# Reading edits to a minibinder against NusB

The starting design is a 77-residue minibinder that lays its second and third helices against NusB, a transcription antitermination protein, here from Fodinicurvataceae. All structures and binding effects below are model predictions, and experiments might show something different.

Target sequence: MAEPAKHKDRKPRPGGGKRRAARLAAVQALYQIEIAGIDPDAVVLEFLQHRVNEEIDGHALGELDQALFAELVREVHARRGELDDMLSAVVDEAWSVERLDTLLRVLLRAGLYELAYKFEVPARAAIAEYVGIAHDFFFGKEPAMANGMLDRLARSLREEEFAE

Starting design: MLEELKKEFVKKYKEAVEELFKTEDPKEKKEIFFEVVPYYFELIEIINKEEGADEKEAKKARQRLTELLKSLEKLIN

This is the structural model for those sequences.
Amino acid sequence: MAEPAKHKDRKPRPGGGKRRAARLAAVQALYQIEIAGIDPDAVVLEFLQHRVNEEIDGHALGELDQALFAELVREVHARRGELDDMLSAVVDEAWSVERLDTLLRVLLRAGLYELAYKFEVPARAAIAEYVGIAHDFFFGKEPAMANGMLDRLARSLREEEFAE
Amino acid sequence: MLEELKKEFVKKYKEAVEELFKTEDPKEKKEIFFEVVPYYFELIEIINKEEGADEKEAKKARQRLTELLKSLEKLIN
């Protein structure tokens, strides 16, 4: 029974772990698509079937938000040219989007997609999620770079959320 | 056990390296690499979820695994 006198803290929400799992899985799928050049629909189907089989075999990784996962993989891949153009506007002059590490590039695409198209997700929450994923996989400047790039784009895409 | 999963990944990694040396077709190379990727991501996720783990040692473990994956990625390019 919820306490009606105290408003809820946004950090621990039901289903938050499922959405985080979906984002991580989408980054993995997008990485595999980028490396192998395979059809996103085939990857989504195979990934969801494999995850179900692992739960049956006792190697459960938990449930994920299947709708969010499928949306991220399909839409981020479909829009990758547009997303890369936007990333190019904020990447360091010494670098280009094509020269970024492949995993970092697809992670940035997914983060930017949410900023540009999923306004129901607060910009800072989306950034925090993808920077958190970057910290899992990168051990140098990459998480800070992702944070700076996504923050700059968010301030342009969502000006009202960044009124200080 | 985390150590068993690490040994399984290293075994998969070594098998992939051996297959890549026998393979000339770029598409087949990418498929060999593709088969290793899910094991890598699973292991990273398990390391991050391990309760009581030393954060410094967890970071070292993730970094070592990532170095192996990146070395394999270079072999398919």

On binder helix 2, Phe33, Phe34, Val37 and Phe41 cover a target surface that includes Gln28, Tyr31, Gln32, Ile35, Leu103 and Phe137. Helix 3 runs past the target's Phe139 and forms a salt bridge with its Asp101. Each step is compared with the working design, the best so far, which at first is the starting design.

## Step 1: Q63N

What happens when Gln63, on binder helix 3, is shortened to asparagine?

Result: The variant is predicted to bind worse. Both amides touch the target's Phe139, but the binder's Thr66 loses that ring, while new hydrogen bonds appear elsewhere. The shorter side chain may cover Phe139 less well, though the contacts do not settle this.

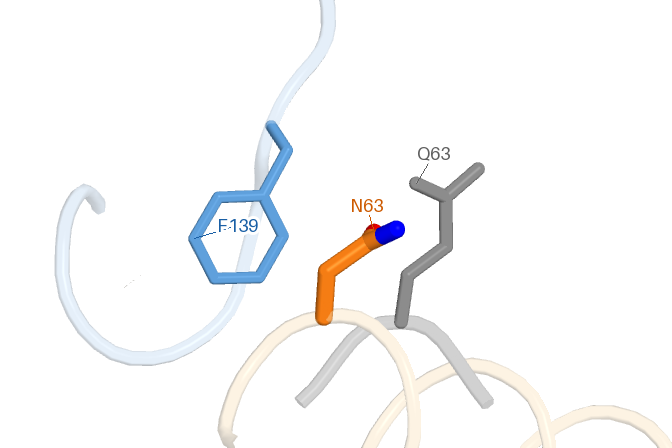
Q63N beside the target's Phe139, with the old side chain gray, the new one orange and target residues blue. Here and below, any dashes link polar atoms that lie close in one sampled model; a bond that most other predictions lack is treated as absent in the text.

## Step 2: K70I

How does isoleucine fare in place of Lys70 on binder helix 3?

Result: This edit is expected to hurt badly. Lysine forms the salt bridge with the target's Asp101, whereas isoleucine only grazes Asp101 and Phe138. Losing the charge pair probably outweighs the contacts gained by the binder's Thr66 and Leu69.

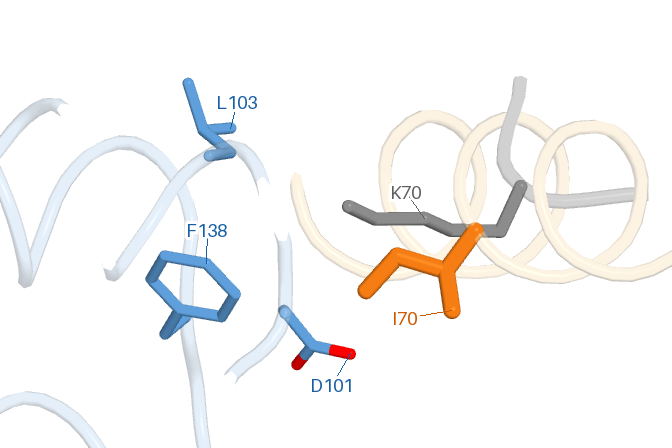
K70I with the target's Asp101, Leu103 and Phe138.

## Step 3: F41Q/K59R

What follows from glutamine at position 41 on binder helix 2, together with arginine at 59 on helix 3?

Result: The pair is predicted to bind far worse, and the binder cannot be placed reliably. Phe41 had nestled among the target's Gln28, Tyr31, Leu103 and Phe137, and Lys59 had touched its Phe139. Removing the ring is the more drastic change, but this step cannot separate the edits.

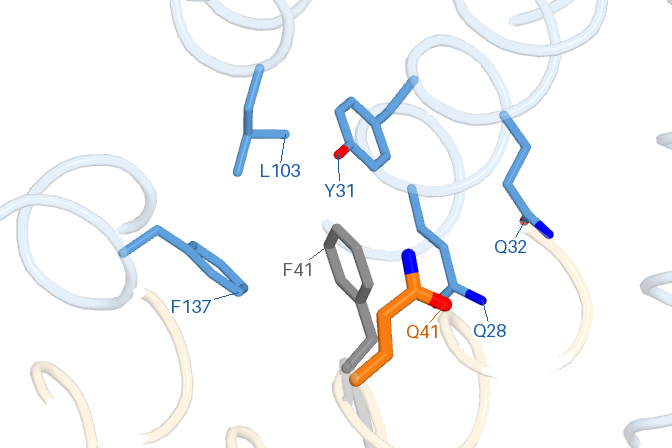
F41Q laid onto the earlier design's pose, with the target's Gln28, Tyr31, Gln32, Leu103 and Phe137.

## Step 4: F41D

What does aspartate do in place of the binder's Phe41?

Result: It is expected to hurt severely, leaving no dependable binding arrangement. A short, charged side chain is costly to strip of water, and probably cannot replace a ring against the target's Leu103 and Phe137.

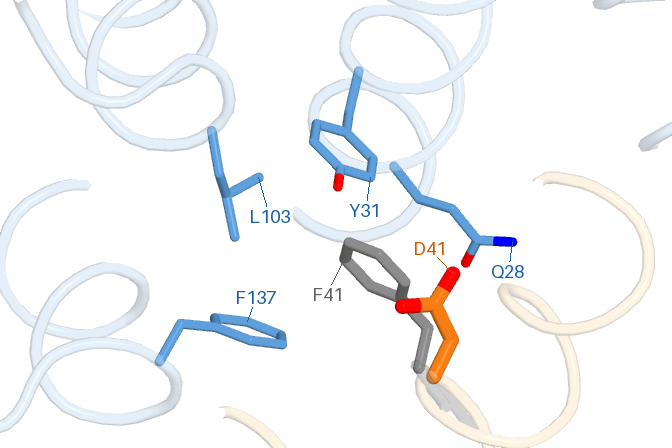
F41D laid onto the earlier design's pose, with the target's Gln28, Tyr31, Leu103 and Phe137.

## Step 5: Q63K

How does the design respond to lysine at binder position 63?

Result: The edit is expected to help, and it joins the working design. Like glutamine, lysine touches the target's Phe139, and its longer hydrocarbon stretch may suit the ring better. Elsewhere, the binder's Phe34 reaches the target's Val43, and its Leu69 meets the target's Tyr31.

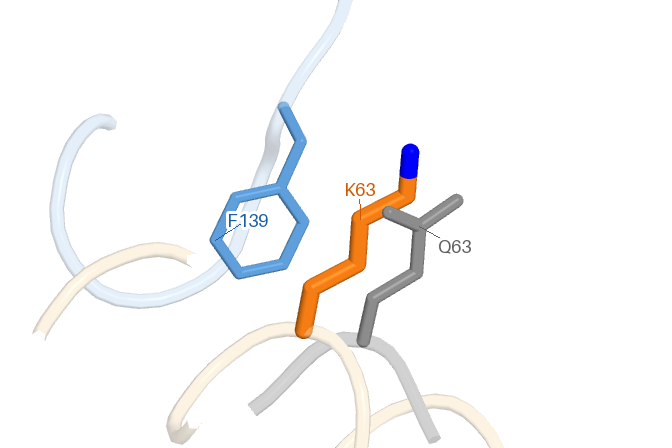
Q63K with the target's Phe139.

## Step 6: P38D

What happens when Pro38, within binder helix 2, becomes aspartate?

Result: The design is predicted to bind better, so P38D is carried forward alongside Q63K. Proline rested against the target's Gln32, while aspartate accepts a hydrogen bond from its Gln28. That bond may explain the gain, as may removing a proline from a helix. The binder's Phe34 also shifts from the target's Ile38 and Val43 toward Ile35 and Ala36.

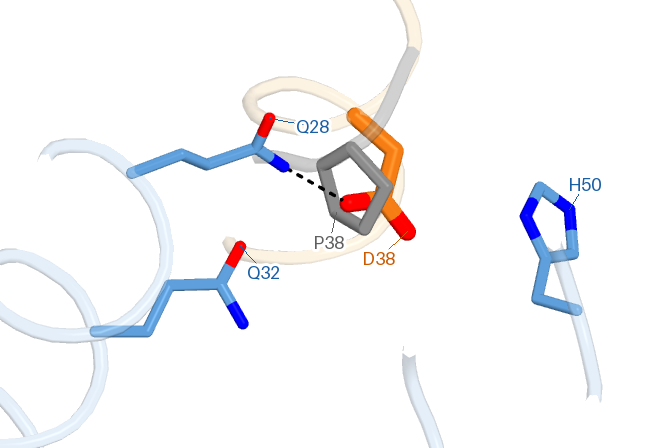
P38D with the target's Gln28, Gln32 and His50.

## Step 7: F34H/F41D

What is the effect of histidine at 34 and aspartate at 41, both on binder helix 2?

Result: Far worse binding is predicted, with no trustworthy placement. Phe34 had covered the target's Gln32, Ile35 and Ala36, and Phe41 its Leu24, Gln28, Leu103 and Phe137. F41D alone fared similarly in step 4, so the histidine's own effect is unknown.

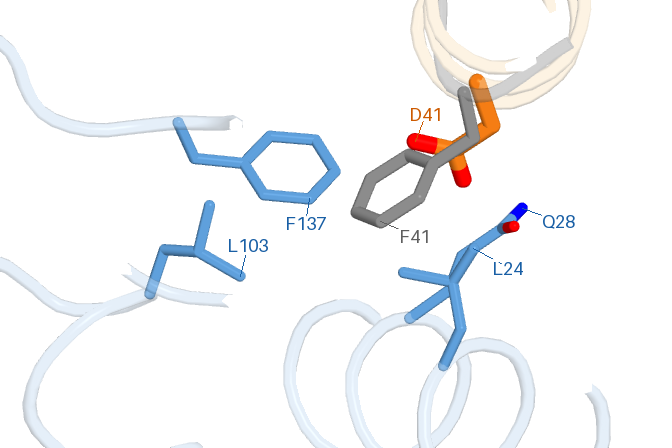
F41D laid onto the earlier design's pose, with the target's Leu24, Gln28, Leu103 and Phe137.

## Step 8: K70N

How does asparagine compare with lysine at binder position 70?

Result: The swap is expected to hurt. The salt bridge to the target's Asp101 gives way to a faint contact. Since neither a polar nor a nonpolar replacement matches lysine, its reach and positive charge seem to matter.

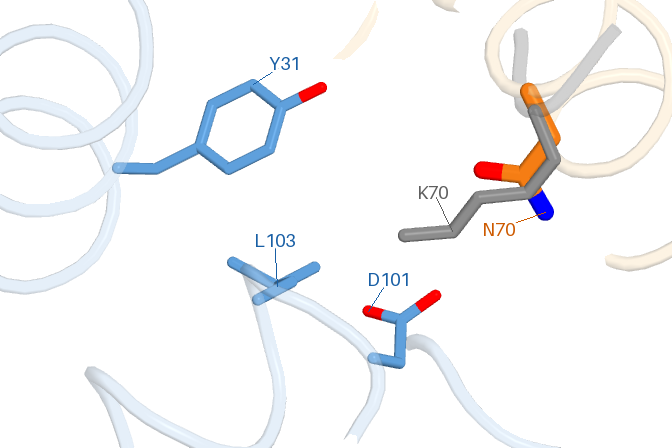
K70N with the target's Tyr31, Asp101 and Leu103.

## Step 9: R62S

What comes of exchanging Arg62, on binder helix 3, for serine?

Result: This variant is predicted to bind worse. Serine, like arginine, touches the target's Phe139, but the binder shifts, and its Asn48 trades a hydrogen bond with the target's Asp136 for simple contact. The long arginine may help hold this end in position.

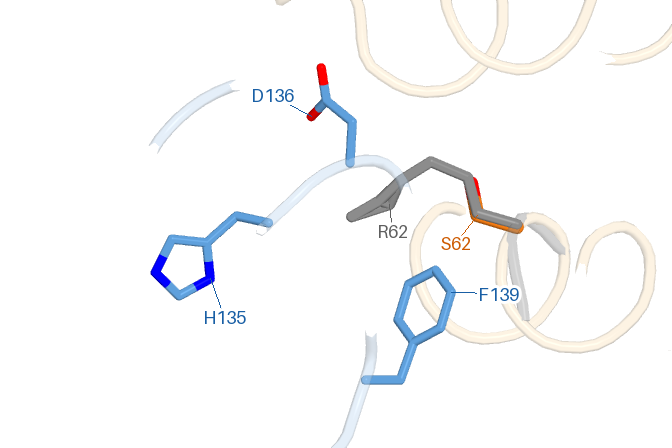
R62S with the target's His135, Asp136 and Phe139.

## Step 10: F41I

How does isoleucine perform at binder position 41?

Result: It is expected to hurt greatly, and where the binder sits becomes uncertain. Isoleucine is hydrophobic, but it is smaller and branches near the backbone. It probably cannot span the target's Leu24, Leu103 and Phe137 as the flat ring does.

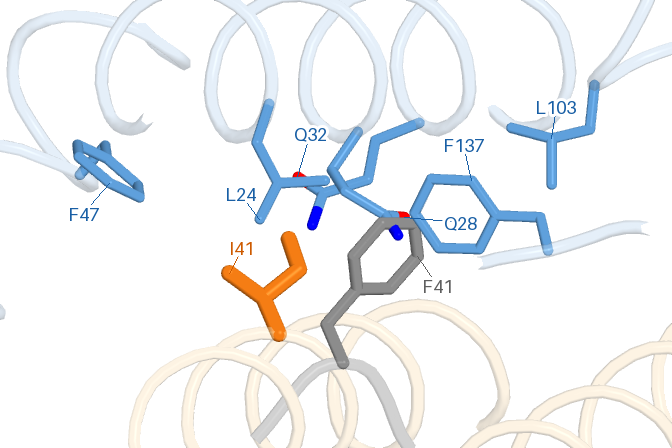
F41I with the target's Leu24, Gln28, Gln32, Phe47, Leu103 and Phe137.

## Step 11: F41Y

What happens when the binder's Phe41 becomes tyrosine?

Result: The design is predicted to bind much worse, without a reliable docked structure. Tyrosine adds only a hydroxyl, which suggests that the site around the target's Leu24, Leu103 and Phe137 lacks room or a hydrogen-bond partner for it.

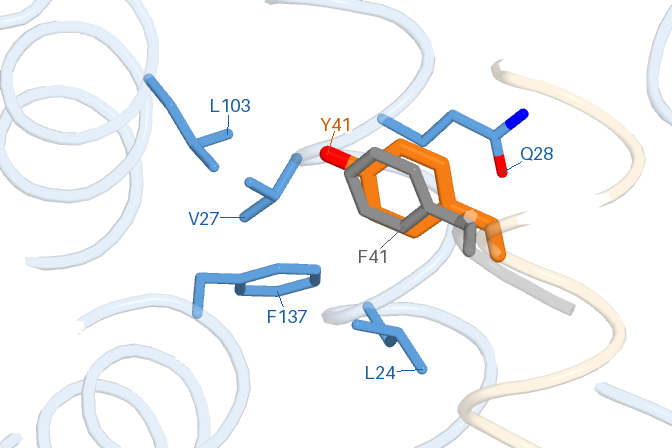
F41Y with the target's Leu24, Val27, Gln28, Leu103 and Phe137.

## Step 12: K63A

What does alanine do in place of the binder's Lys63?

Result: The edit is expected to hurt. Alanine still touches the target's Phe139, so the contacts alone do not explain the drop. With lysine ahead of glutamine, and asparagine and alanine each losing ground, length appears useful here.

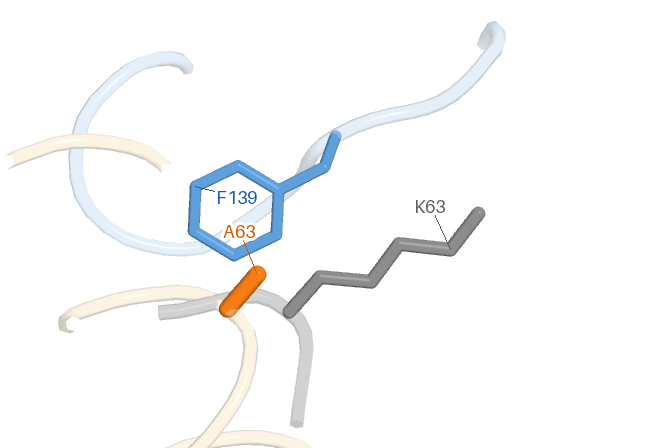
K63A with the target's Phe139.

## Step 13: F41L/E73S

How does leucine at binder position 41 fare alongside serine at 73, on helix 3?

Result: Together they are expected to hurt badly, and the complex cannot be modelled with confidence. Besides the Phe41 ring, the binder gives up Glu73, which hydrogen-bonded to the target's Tyr31 and lay against its Ile35. Neither edit is tested alone, so the loss cannot be apportioned.

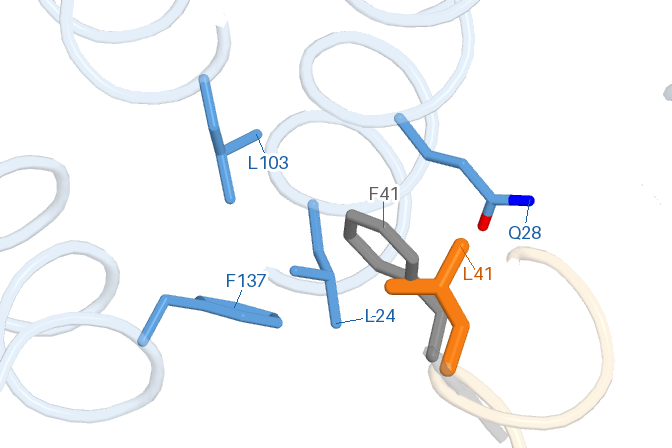
F41L laid onto the earlier design's pose, with the target's Leu24, Gln28, Leu103 and Phe137.

## Step 14: F41Q

What does glutamine at binder position 41 do by itself?

Result: The variant is predicted to bind far worse, with no settled position on the target. A flexible, polar amide seems a poor substitute for the ring beside the target's Leu103 and Phe137. F41Q could therefore account for step 3 without K59R.

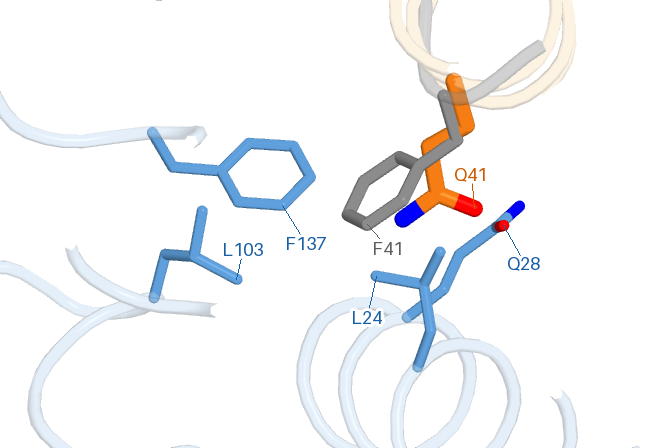
F41Q laid onto the earlier design's pose, with the target's Leu24, Gln28, Leu103 and Phe137.

## Step 15: F9Y/E45I

What follows from tyrosine at 9 on binder helix 1, together with isoleucine at 45 on helix 2?

Result: The pair is expected to help, and both edits enter the working design. Phe9 had no consistent target contact, whereas Tyr9 hydrogen-bonds to the backbone of the target's Gly58. Glu45 only brushed the target's Leu24, while Ile45 fits against Leu24, Ala60 and Leu61, all nonpolar. Either edit, or both, could supply the gain.

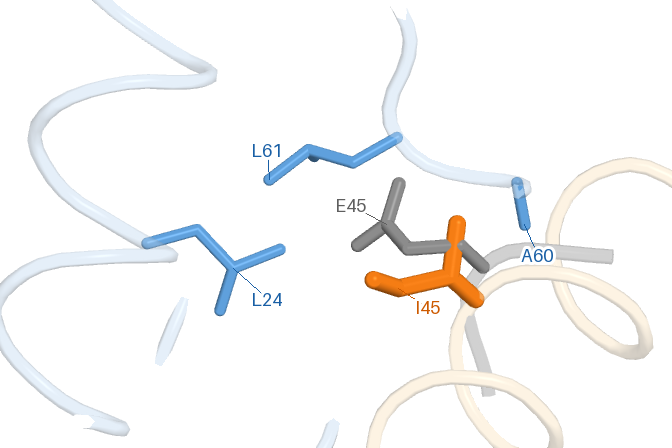
E45I with the target's Leu24, Ala60 and Leu61.

## The final design: F9Y/P38D/E45I/Q63K

The best design overall is predicted to bind far better than the starting design, and its interface is modelled with confidence.

Final design: MLEELKKEYVKKYKEAVEELFKTEDPKEKKEIFFEVVDYYFELIIIINKEEGADEKEAKKARKRLTELLKSLEKLIN

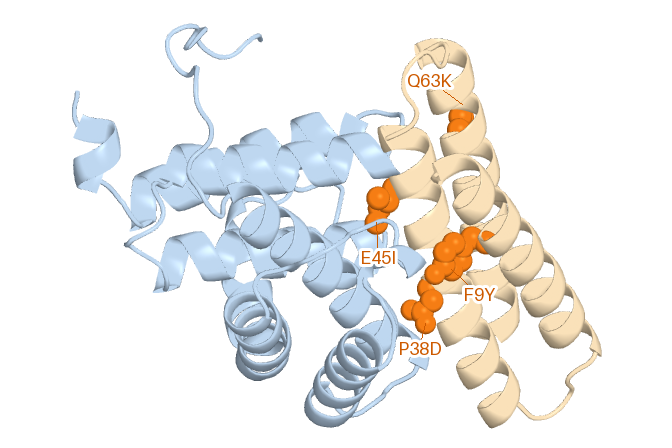
The final complex, with the target pale blue, the binder pale orange and side chains that differ from the start as orange spheres.

## What this target wants from a binder

The predictions favor phenylalanine at binder position 41, among the target's Leu24, Gln28, Leu103 and Phe137. The binder's Phe33, Phe34, Val37 and Glu73 extend the interface across the target's Tyr31, Gln32 and Ile35, though none is tested alone.

On helix 3, they favor long, positively charged side chains: Lys70 for the target's Asp101, and Arg62 and Lys63 beside its Phe139. On helix 2, they favor Asp38, which in the final design hydrogen-bonds to the target's Gln28 and Gln32. Tyr9 and the nonpolar Ile45 are favored as a pair, engaging the target's loop from Gly58 to Leu61.

The predictions argue against shortening binder positions 62 and 63, removing the charge at 70 and, most consistently, replacing Phe41, even with tyrosine or isoleucine.